# Mutating a minibinder against a thioredoxin domain-containing protein

The target is a thioredoxin domain-containing protein from Chitinophagaceae.

Target sequence: MAIFISFIKKIMMKRFLVFVCCLCISYGGFSQTKNTPEYIKNPVIPEFTVYTAPDSSVFTKQNLKENKPTLIMIFSPECGHCQNVTKELEEYMGHFKNTQILMVTWLPYTEMMAFYHNYKIAEYPQIVMGWDKKDFFLPYYHVQMYPGIVVYDKHGKYVTSFNGDVKMEDVAKALGE

Starting binder sequence: MTEEEMRRRFEEFRREQRRELGEAPESLEEFIRQWRLYRQGRLPILPPETRKKLLKLKQEFRPLFDAVDRYLAEQ

Here is the predicted structure of the unmutated complex.
């Protein structure tokens, strides 16, 4: 846990240096693409592989339904914000009637399955919950606060992201619901 | 778990973390504070391999983490 804080201190020092460099870039021009995340530069749903609850079935980008908005929720079974946001999502499920929802975690499949049962995910056919065994989603979306929420429109084009204890009303609005 | 046992378990965890990762919490109090932030959703930006090592350490020291969770629930 000093490792989390020690890494945060190192990251904070590193981020301070990055901040100074960004100021220099501002003087030299307005090229924003140098540090632009890949999911912004290439705003399509990325290739991914997850193993779904409850039977560990393989689920990829090709399993997503065409012409539906996609909500990707990057979560941790251990995170209080994730628990609250999940409850709110379930309460507001009627506001996501046209949306496919992909909930993913890199944490062990057994912890994902405990969350799956505790929040009765099986009762919500719009939700696919998948184990991100390769740990793709956190680094790709630069998630710093759980849950990470990423919104794609019905054409599979990136719309926006949310992080932390967000309101499902705002997420539904972004999805055009 | 008593506070004395929690401190003893923490010292074992701290030694293992320092051995594996080169850095560790300076005290039990700091460890508890950091774990609370993590449980709320705060993520340090860490390489995936470091996150895997931390996950393994957490699994090896689960009684300590469970005790800290119980302590935090009582606050």
């Amino acid at each position: 846990m000093a490792i989390f804080i020690s890494f945060i201190k190192k990251i904070m020092m590193k981020r301070f240096l990055v901040f100074v460099c960004c100021l220099c870039i501002s003087y030299g021009g307005f090229s924003q693409t140098k540090n632009t995340p890949e999911y912004i530069k290439n705003p399509v749903i990325p290739e991914f592989t997850v193993y779904t609850a409850p039977d560990s079935s393989v689920f990829t980008k090709q399993n997503l339904k065409e012409n539906k908005p996609t909500l990707i929720m990057i979560f941790s079974p251990e995170c209080g914000h994730c628990q609250n946001v999940t409850k709110e999502l379930e309460e507001y499920m009627g506001h996501f009637k046209n949306t496919q929802i992909l909930m993913v975690t890199w944490l062990p499949y057994t912890e994902m399955m405990a969350f799956y049962h505790n929040y009765k995910i099986a009762e919500y056919p719009q939700i696919v919950m998948g184990w991100d065994k390769k740990d793709f989603f956190l680094p790709y979306y630069h998630v710093q606060m759980y849950p990470g929420i990423v919104v794609y429109d019905k054409h599979g084009k990136y719309v926006t992201s949310f992080n932390g204890d967000v309101k499902m009303e705002d997420v539904a609005k972004a999805l055009g619901e | 778990m008593t506070e004395e046992e929690m401190r003893r378990r923490f010292e074992e965890f701290r030694r293992e973390q320092r051995r594996e990762l080169g850095e560790a919490p300076e005290s039990l109090e700091e460890f508890i504070r950091q774990w609370r932030l993590y449980r709320q959703g705060r993520l340090p930006i860490l390489p995936p391999e470091t996150r895997k090592k931390l996950l393994k350490l957490k699994q090896e020291f689960r009684p300590l983490f469970d005790a800290v969770d119980r302590y935090l629930a009582e606050q």

All structures and effects on binding here are computational predictions, not measurements.

## Tyrosine in place of Phe31, serine in place of Arg51

The starting binder is the first reference. Its Phe31, in helix 2, has no lasting target contact, while Arg51, in helix 3, lies against target Trp106 and forms a salt bridge with target Asp135. Predicted affinity for this mutant drops sharply. No reliable binding arrangement emerges. Serine lacks arginine's reach and charge, a plausible cause, though the tyrosine may contribute.

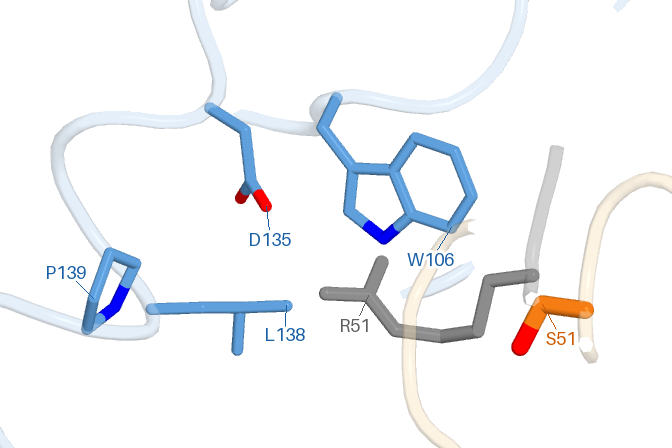
Serine (orange) in place of binder Arg51 (gray), with target Trp106, Asp135, Leu138 and Pro139 in blue. Each close-up shows one of several predicted models, with close polar atoms joined by dashes; the text follows the consensus of the predictions, so the two can differ.

## Tyrosine in place of Glu30, phenylalanine in place of Lys52

Binder Glu30, in helix 2, makes no consistent contact, and Lys52, in helix 3, grazes target Trp106. Modelled binding is diminished by the pair. Phe52 rests against target Trp106 and Asp135, and the binder shifts. A nonpolar ring may be a poor neighbor for the charged aspartate.

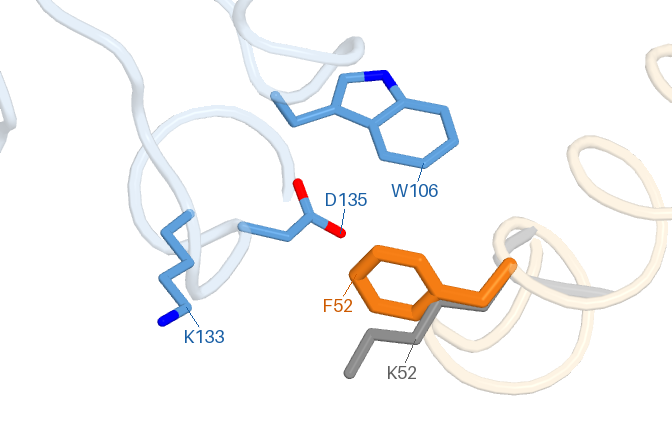
Phenylalanine in place of binder Lys52, with target Trp106, Lys133 and Asp135.

## Aspartate in place of Glu23, phenylalanine in place of Ile45

Both binder residues sit in loops: Glu23 has no regular partner, and Ile45 leans on target Gln144. For this mutant, the predicted strength of binding holds about level. The binder moves, and Phe45 only brushes target Cys24. The contacts do not explain why leaving Gln144 costs so little.

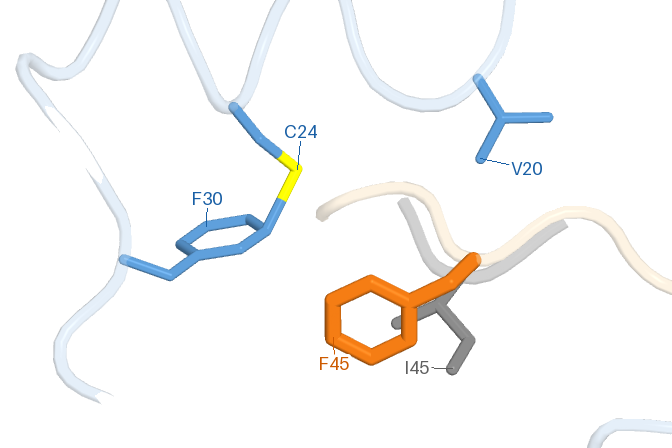
Phenylalanine in place of binder Ile45, the old binder overlaid on the new pose, with target Val20, Cys24 and Phe30.

## Lysine in place of Glu26, lysine in place of Arg51

Binder Glu26, in a loop, has no stable contact, while Arg51 engages target Trp106 and Asp135. Predicted affinity goes down. Lys51 keeps both the packing and the salt bridge, so no lost partner explains this. Arginine's flat guanidinium may suit the ring and carboxylate better, or the charge reversal at position 26 may be costly.

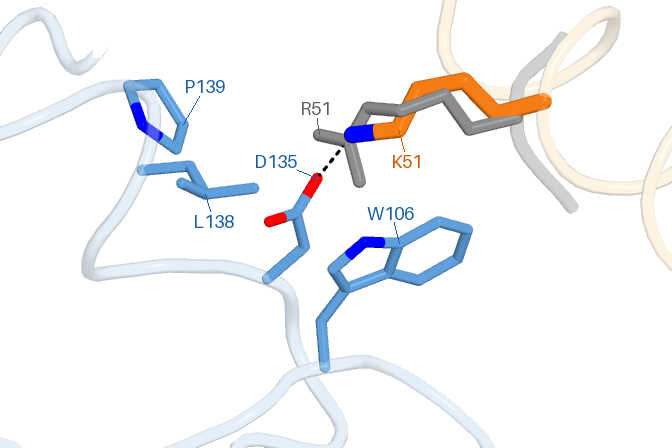
Lysine in place of binder Arg51, with target Trp106, Asp135, Leu138 and Pro139.

## Isoleucine in place of Ala24, lysine in place of Phe31

Neither the binder's loop residue Ala24 nor its Phe31 steadily touches the target. Computed binding is weakened by these mutations. The binder adopts a different pose, with Ile24 grazing target Ser26 and Lys31 grazing target Cys21 and Cys24. Trading an aromatic ring for a charge may disturb the binder's own packing.

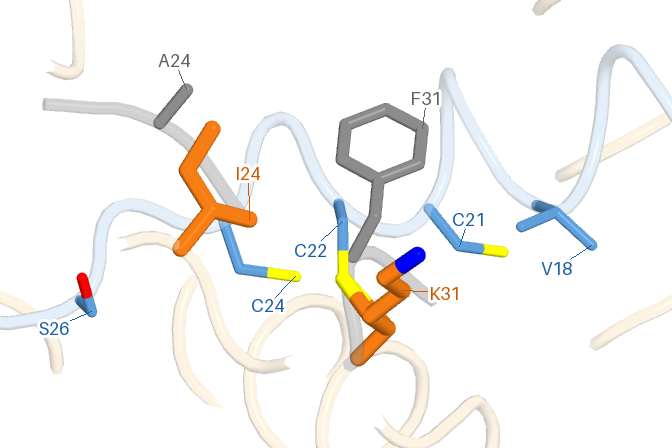
Lysine in place of binder Phe31 and isoleucine in place of Ala24, the old binder overlaid on the new pose, with target Cys21, Cys24 and Ser26.

## Glutamate in place of Pro48, valine in place of Arg51

Binder Pro48, in helix 3, lightly touches target Asp135 and Pro139, beside the contacts of Arg51 with target Trp106 and Asp135. The expected strength of binding shrinks greatly. The mutant cannot be placed with confidence. Valine cannot form the salt bridge and glutamate may repel Asp135, so either could be responsible.

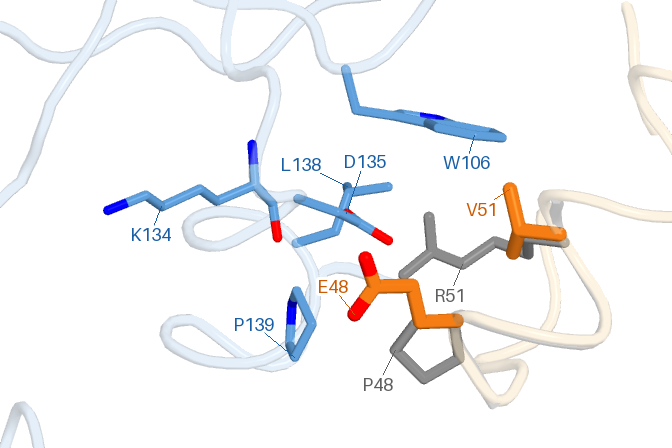
Valine in place of binder Arg51 and glutamate in place of Pro48, overlaid on the reference pose, with target Trp106, Asp135 and Pro139.

## Aspartate in place of Glu23, arginine in place of Trp35

Binder Glu23 has no lasting contact, and Trp35, in helix 2, only skims target Glu78. Predicted affinity goes up greatly, and this mutant becomes the reference, carrying both mutations forward.

Arg35 forms a salt bridge with target Glu78, while Asp23 finds no partner. Binder Ile45 gains packing with target Leu138 and Val143 and a backbone hydrogen bond with target Gln144. Binder Arg39 loses its contacts with target Glu78, and binder Gly41 its backbone bond with target Tyr146. The new charge pair is the likelier source of the gain, though neither mutation is tested alone.

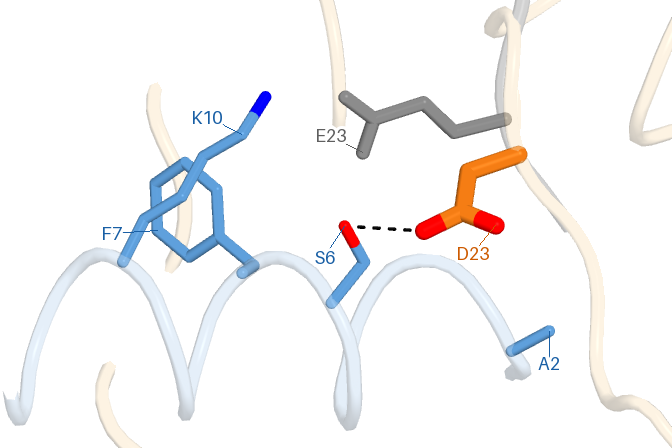
Aspartate in place of binder Glu23, with target Ala2, Ser6, Phe7 and Lys10.

## Histidine in place of Gln34, asparagine in place of Tyr38

In binder helix 2, Gln34 makes no regular contact, while Tyr38 both hydrogen-bonds to and lies against target Glu78. Modelled binding is reduced by the pair. Asn38 keeps the hydrogen bond without the packing, and His34 has no partner. The binder shifts, taking its Asp69 away from the like-charged Glu78. Losing the ring's packing may outweigh that relief.

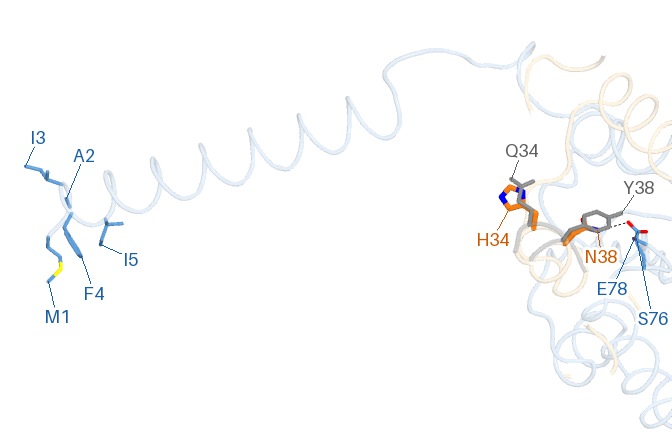
Asparagine in place of binder Tyr38 and histidine in place of Gln34, with target residues including Phe4, Ser76 and Glu78.

## Leucine in place of Glu30, tyrosine in place of Ile45

Binder Glu30 has no stable contact, whereas Ile45 now nestles among target Leu138, Val143, Gln144, Met145 and Tyr146. The predicted strength of binding shrinks markedly. Neither new residue holds a target contact, and the binder shifts, its Gly41 and Leu43 gaining backbone bonds with target Tyr146 and Gln144, respectively. Like phenylalanine earlier, tyrosine leaves this patch, suggesting that rings fit poorly. That may cost more now that isoleucine is more fully engaged.

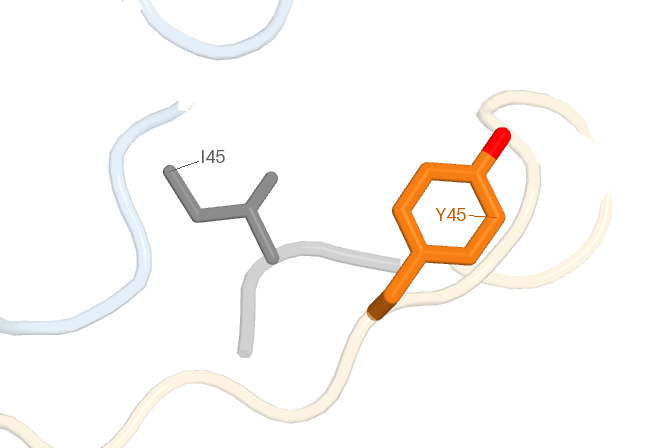
Tyrosine in place of binder Ile45, the old binder overlaid on the new pose, with no target residue near enough to draw.

## Tyrosine in place of Asp23, methionine in place of Leu46

Neither binder loop residue consistently touches the target. Computed binding is greatly diminished by the mutations. The new side chains also lack partners, but the pose shifts: binder Ile45 loses its packing with target Leu138 and Val143 and its backbone bond with target Gln144, while binder Gly41 and Leu43 gain contacts. The effect seems indirect, perhaps through loop shape.

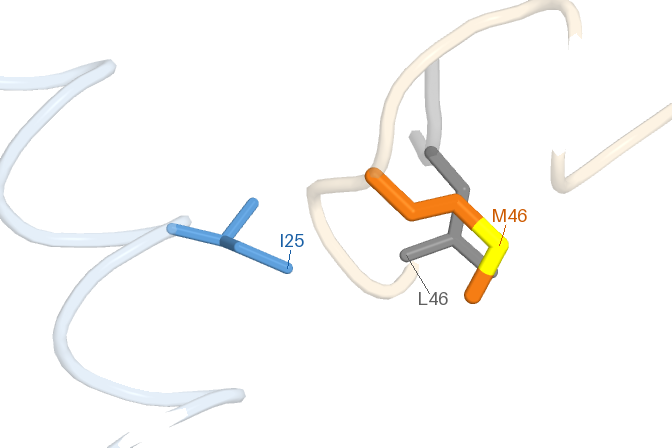
Methionine in place of binder Leu46, the old binder overlaid on the new pose, with target Ile25.

## Tyrosine in place of Gln17, leucine in place of Gly41

Binder Gln17, in helix 1, has no lasting contact, and the loop residue Gly41 brushes target Cys79 and Met145. The expected strength of binding falls steeply. No dependable pose is found. The loop may need glycine's small size or backbone freedom, though the tyrosine cannot be excluded.

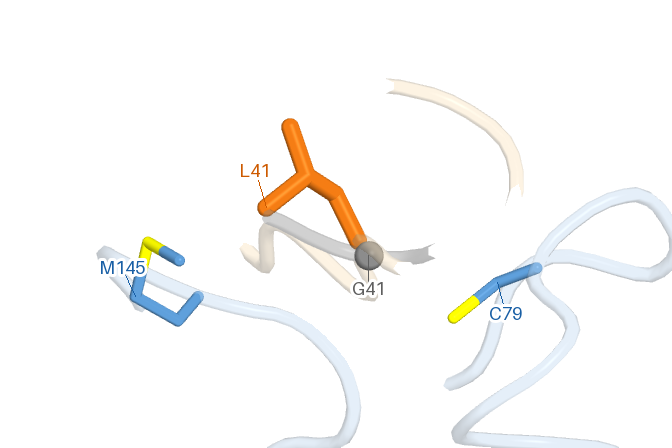
Leucine in place of binder Gly41, overlaid on the reference pose, with target Cys79 and Met145.

## Proline in place of Gly41, methionine in place of Leu43

Both binder loop residues graze target Met145, and Gly41 also skims target Cys79. Predicted affinity goes far down. Pro41 presses on target His81, and Met43 lightly touches target Gln144, Met145 and Tyr146. Binder Arg42 gains packing with target Met145 and a salt bridge with target Asp165. However, binder Arg35 loses its bridge to target Glu78, and binder Arg39 its backbone bond to target Gly80. A stiffer loop may unsettle these helix 2 contacts.

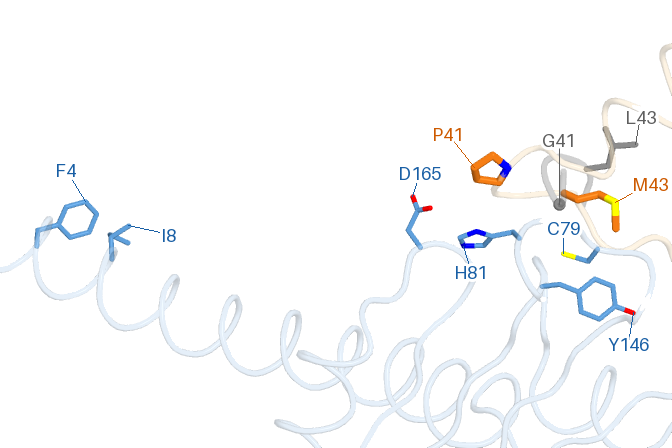
Methionine in place of binder Leu43 and proline in place of Gly41, with target Cys79, His81, Tyr146 and Asp165.

## Isoleucine in place of Leu21, valine in place of Lys52

Binder Leu21, in helix 1, has no regular partner, and Lys52 grazes target Trp106. Modelled binding is essentially unaffected, and the reference stays. Ile21 and Val52 repeat that pattern of contact, suggesting that both positions are peripheral.

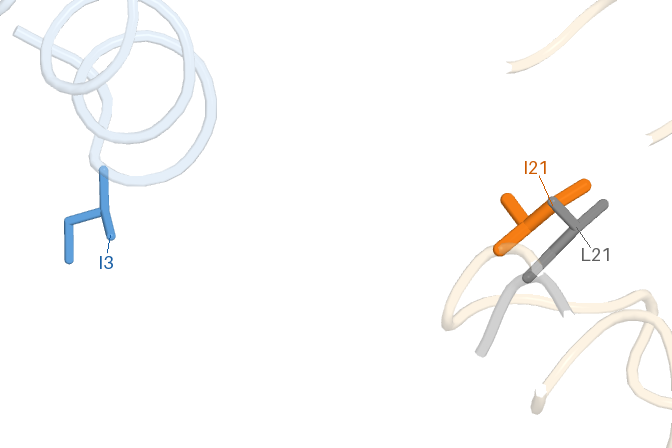
Isoleucine in place of binder Leu21, with target Ile3.

## Tryptophan in place of Gln34, arginine in place of Lys58

Binder Gln34 lacks a stable contact, while Lys58, in helix 3, forms salt bridges with target Glu78 and Glu111. The predicted strength of binding grows, and both mutations enter the reference. The pose shifts, Arg58 keeps both bridges, and Trp34 has no steady partner. Arginine's broader charged group may span the two glutamates better, but tryptophan could help indirectly.

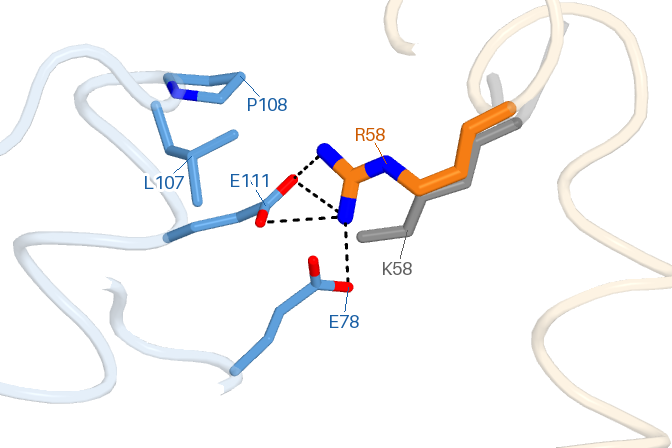
Arginine in place of binder Lys58, with target Glu78, Leu107, Pro108 and Glu111.

## Glutamine in place of Trp34, tyrosine in place of Arg58

Binder Trp34 holds no target contact, and Arg58 bridges target Glu78 and Glu111. Predicted affinity goes down. The binder shifts, Gln34 has no partner, and Tyr58 hydrogen-bonds to and rests against Glu78 alone. Losing both salt bridges is the likely cause, although position 34 again changes alongside.

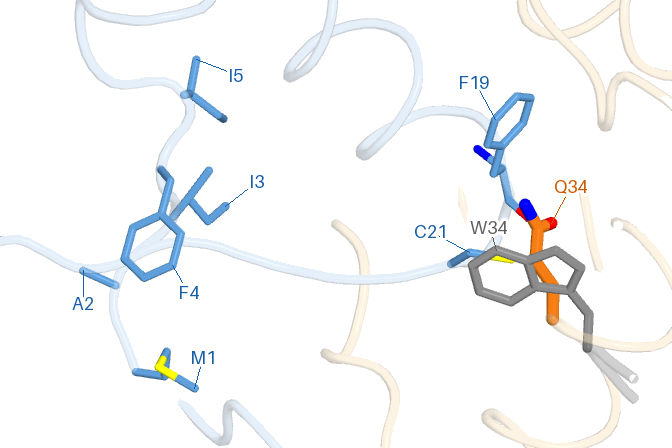
Glutamine in place of binder Trp34, with target residues including Ile3, Phe4, Phe19 and Cys21.

## The final design and what the target wants

The best design has aspartate in place of Glu23, tryptophan in place of Gln34, arginine in place of Trp35 and arginine in place of Lys58. It is predicted to bind far better than the starting binder, with a confidently modelled interface.

Final binder sequence: MTEEEMRRRFEEFRREQRRELGDAPESLEEFIRWRRLYRQGRLPILPPETRKKLLKLRQEFRPLFDAVDRYLAEQ

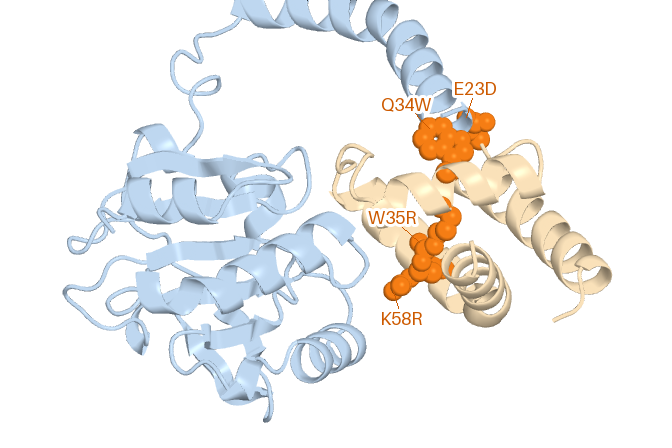
The final complex, with the target pale blue, the binder pale orange and side chains that differ from the start as orange spheres.

The predictions favor long, positive side chains facing the target's acidic residues: binder Arg35 at Glu78, Arg58 between Glu78 and Glu111, Arg62 at Glu111, and Arg51 at Asp135. They also favor close packing, with binder Tyr38 against target Glu78, binder Arg51 and Leu55 against target Trp106, and the branched binder Ile45 among target Leu138 and Val143 through Tyr146. Backbone hydrogen bonds join binder Arg39 to target Gly80 and binder Ile45 to target Gln144.

In the binder, the predictions disfavor replacing Arg51, even with lysine, shrinking Tyr38, removing the charge at 58, putting leucine or proline at 41, or exchanging a well-seated Ile45 for tyrosine. Residues without target contacts, such as Phe31 and Leu46, may still matter. Because the mutations all come in pairs, each single-position preference remains an inference.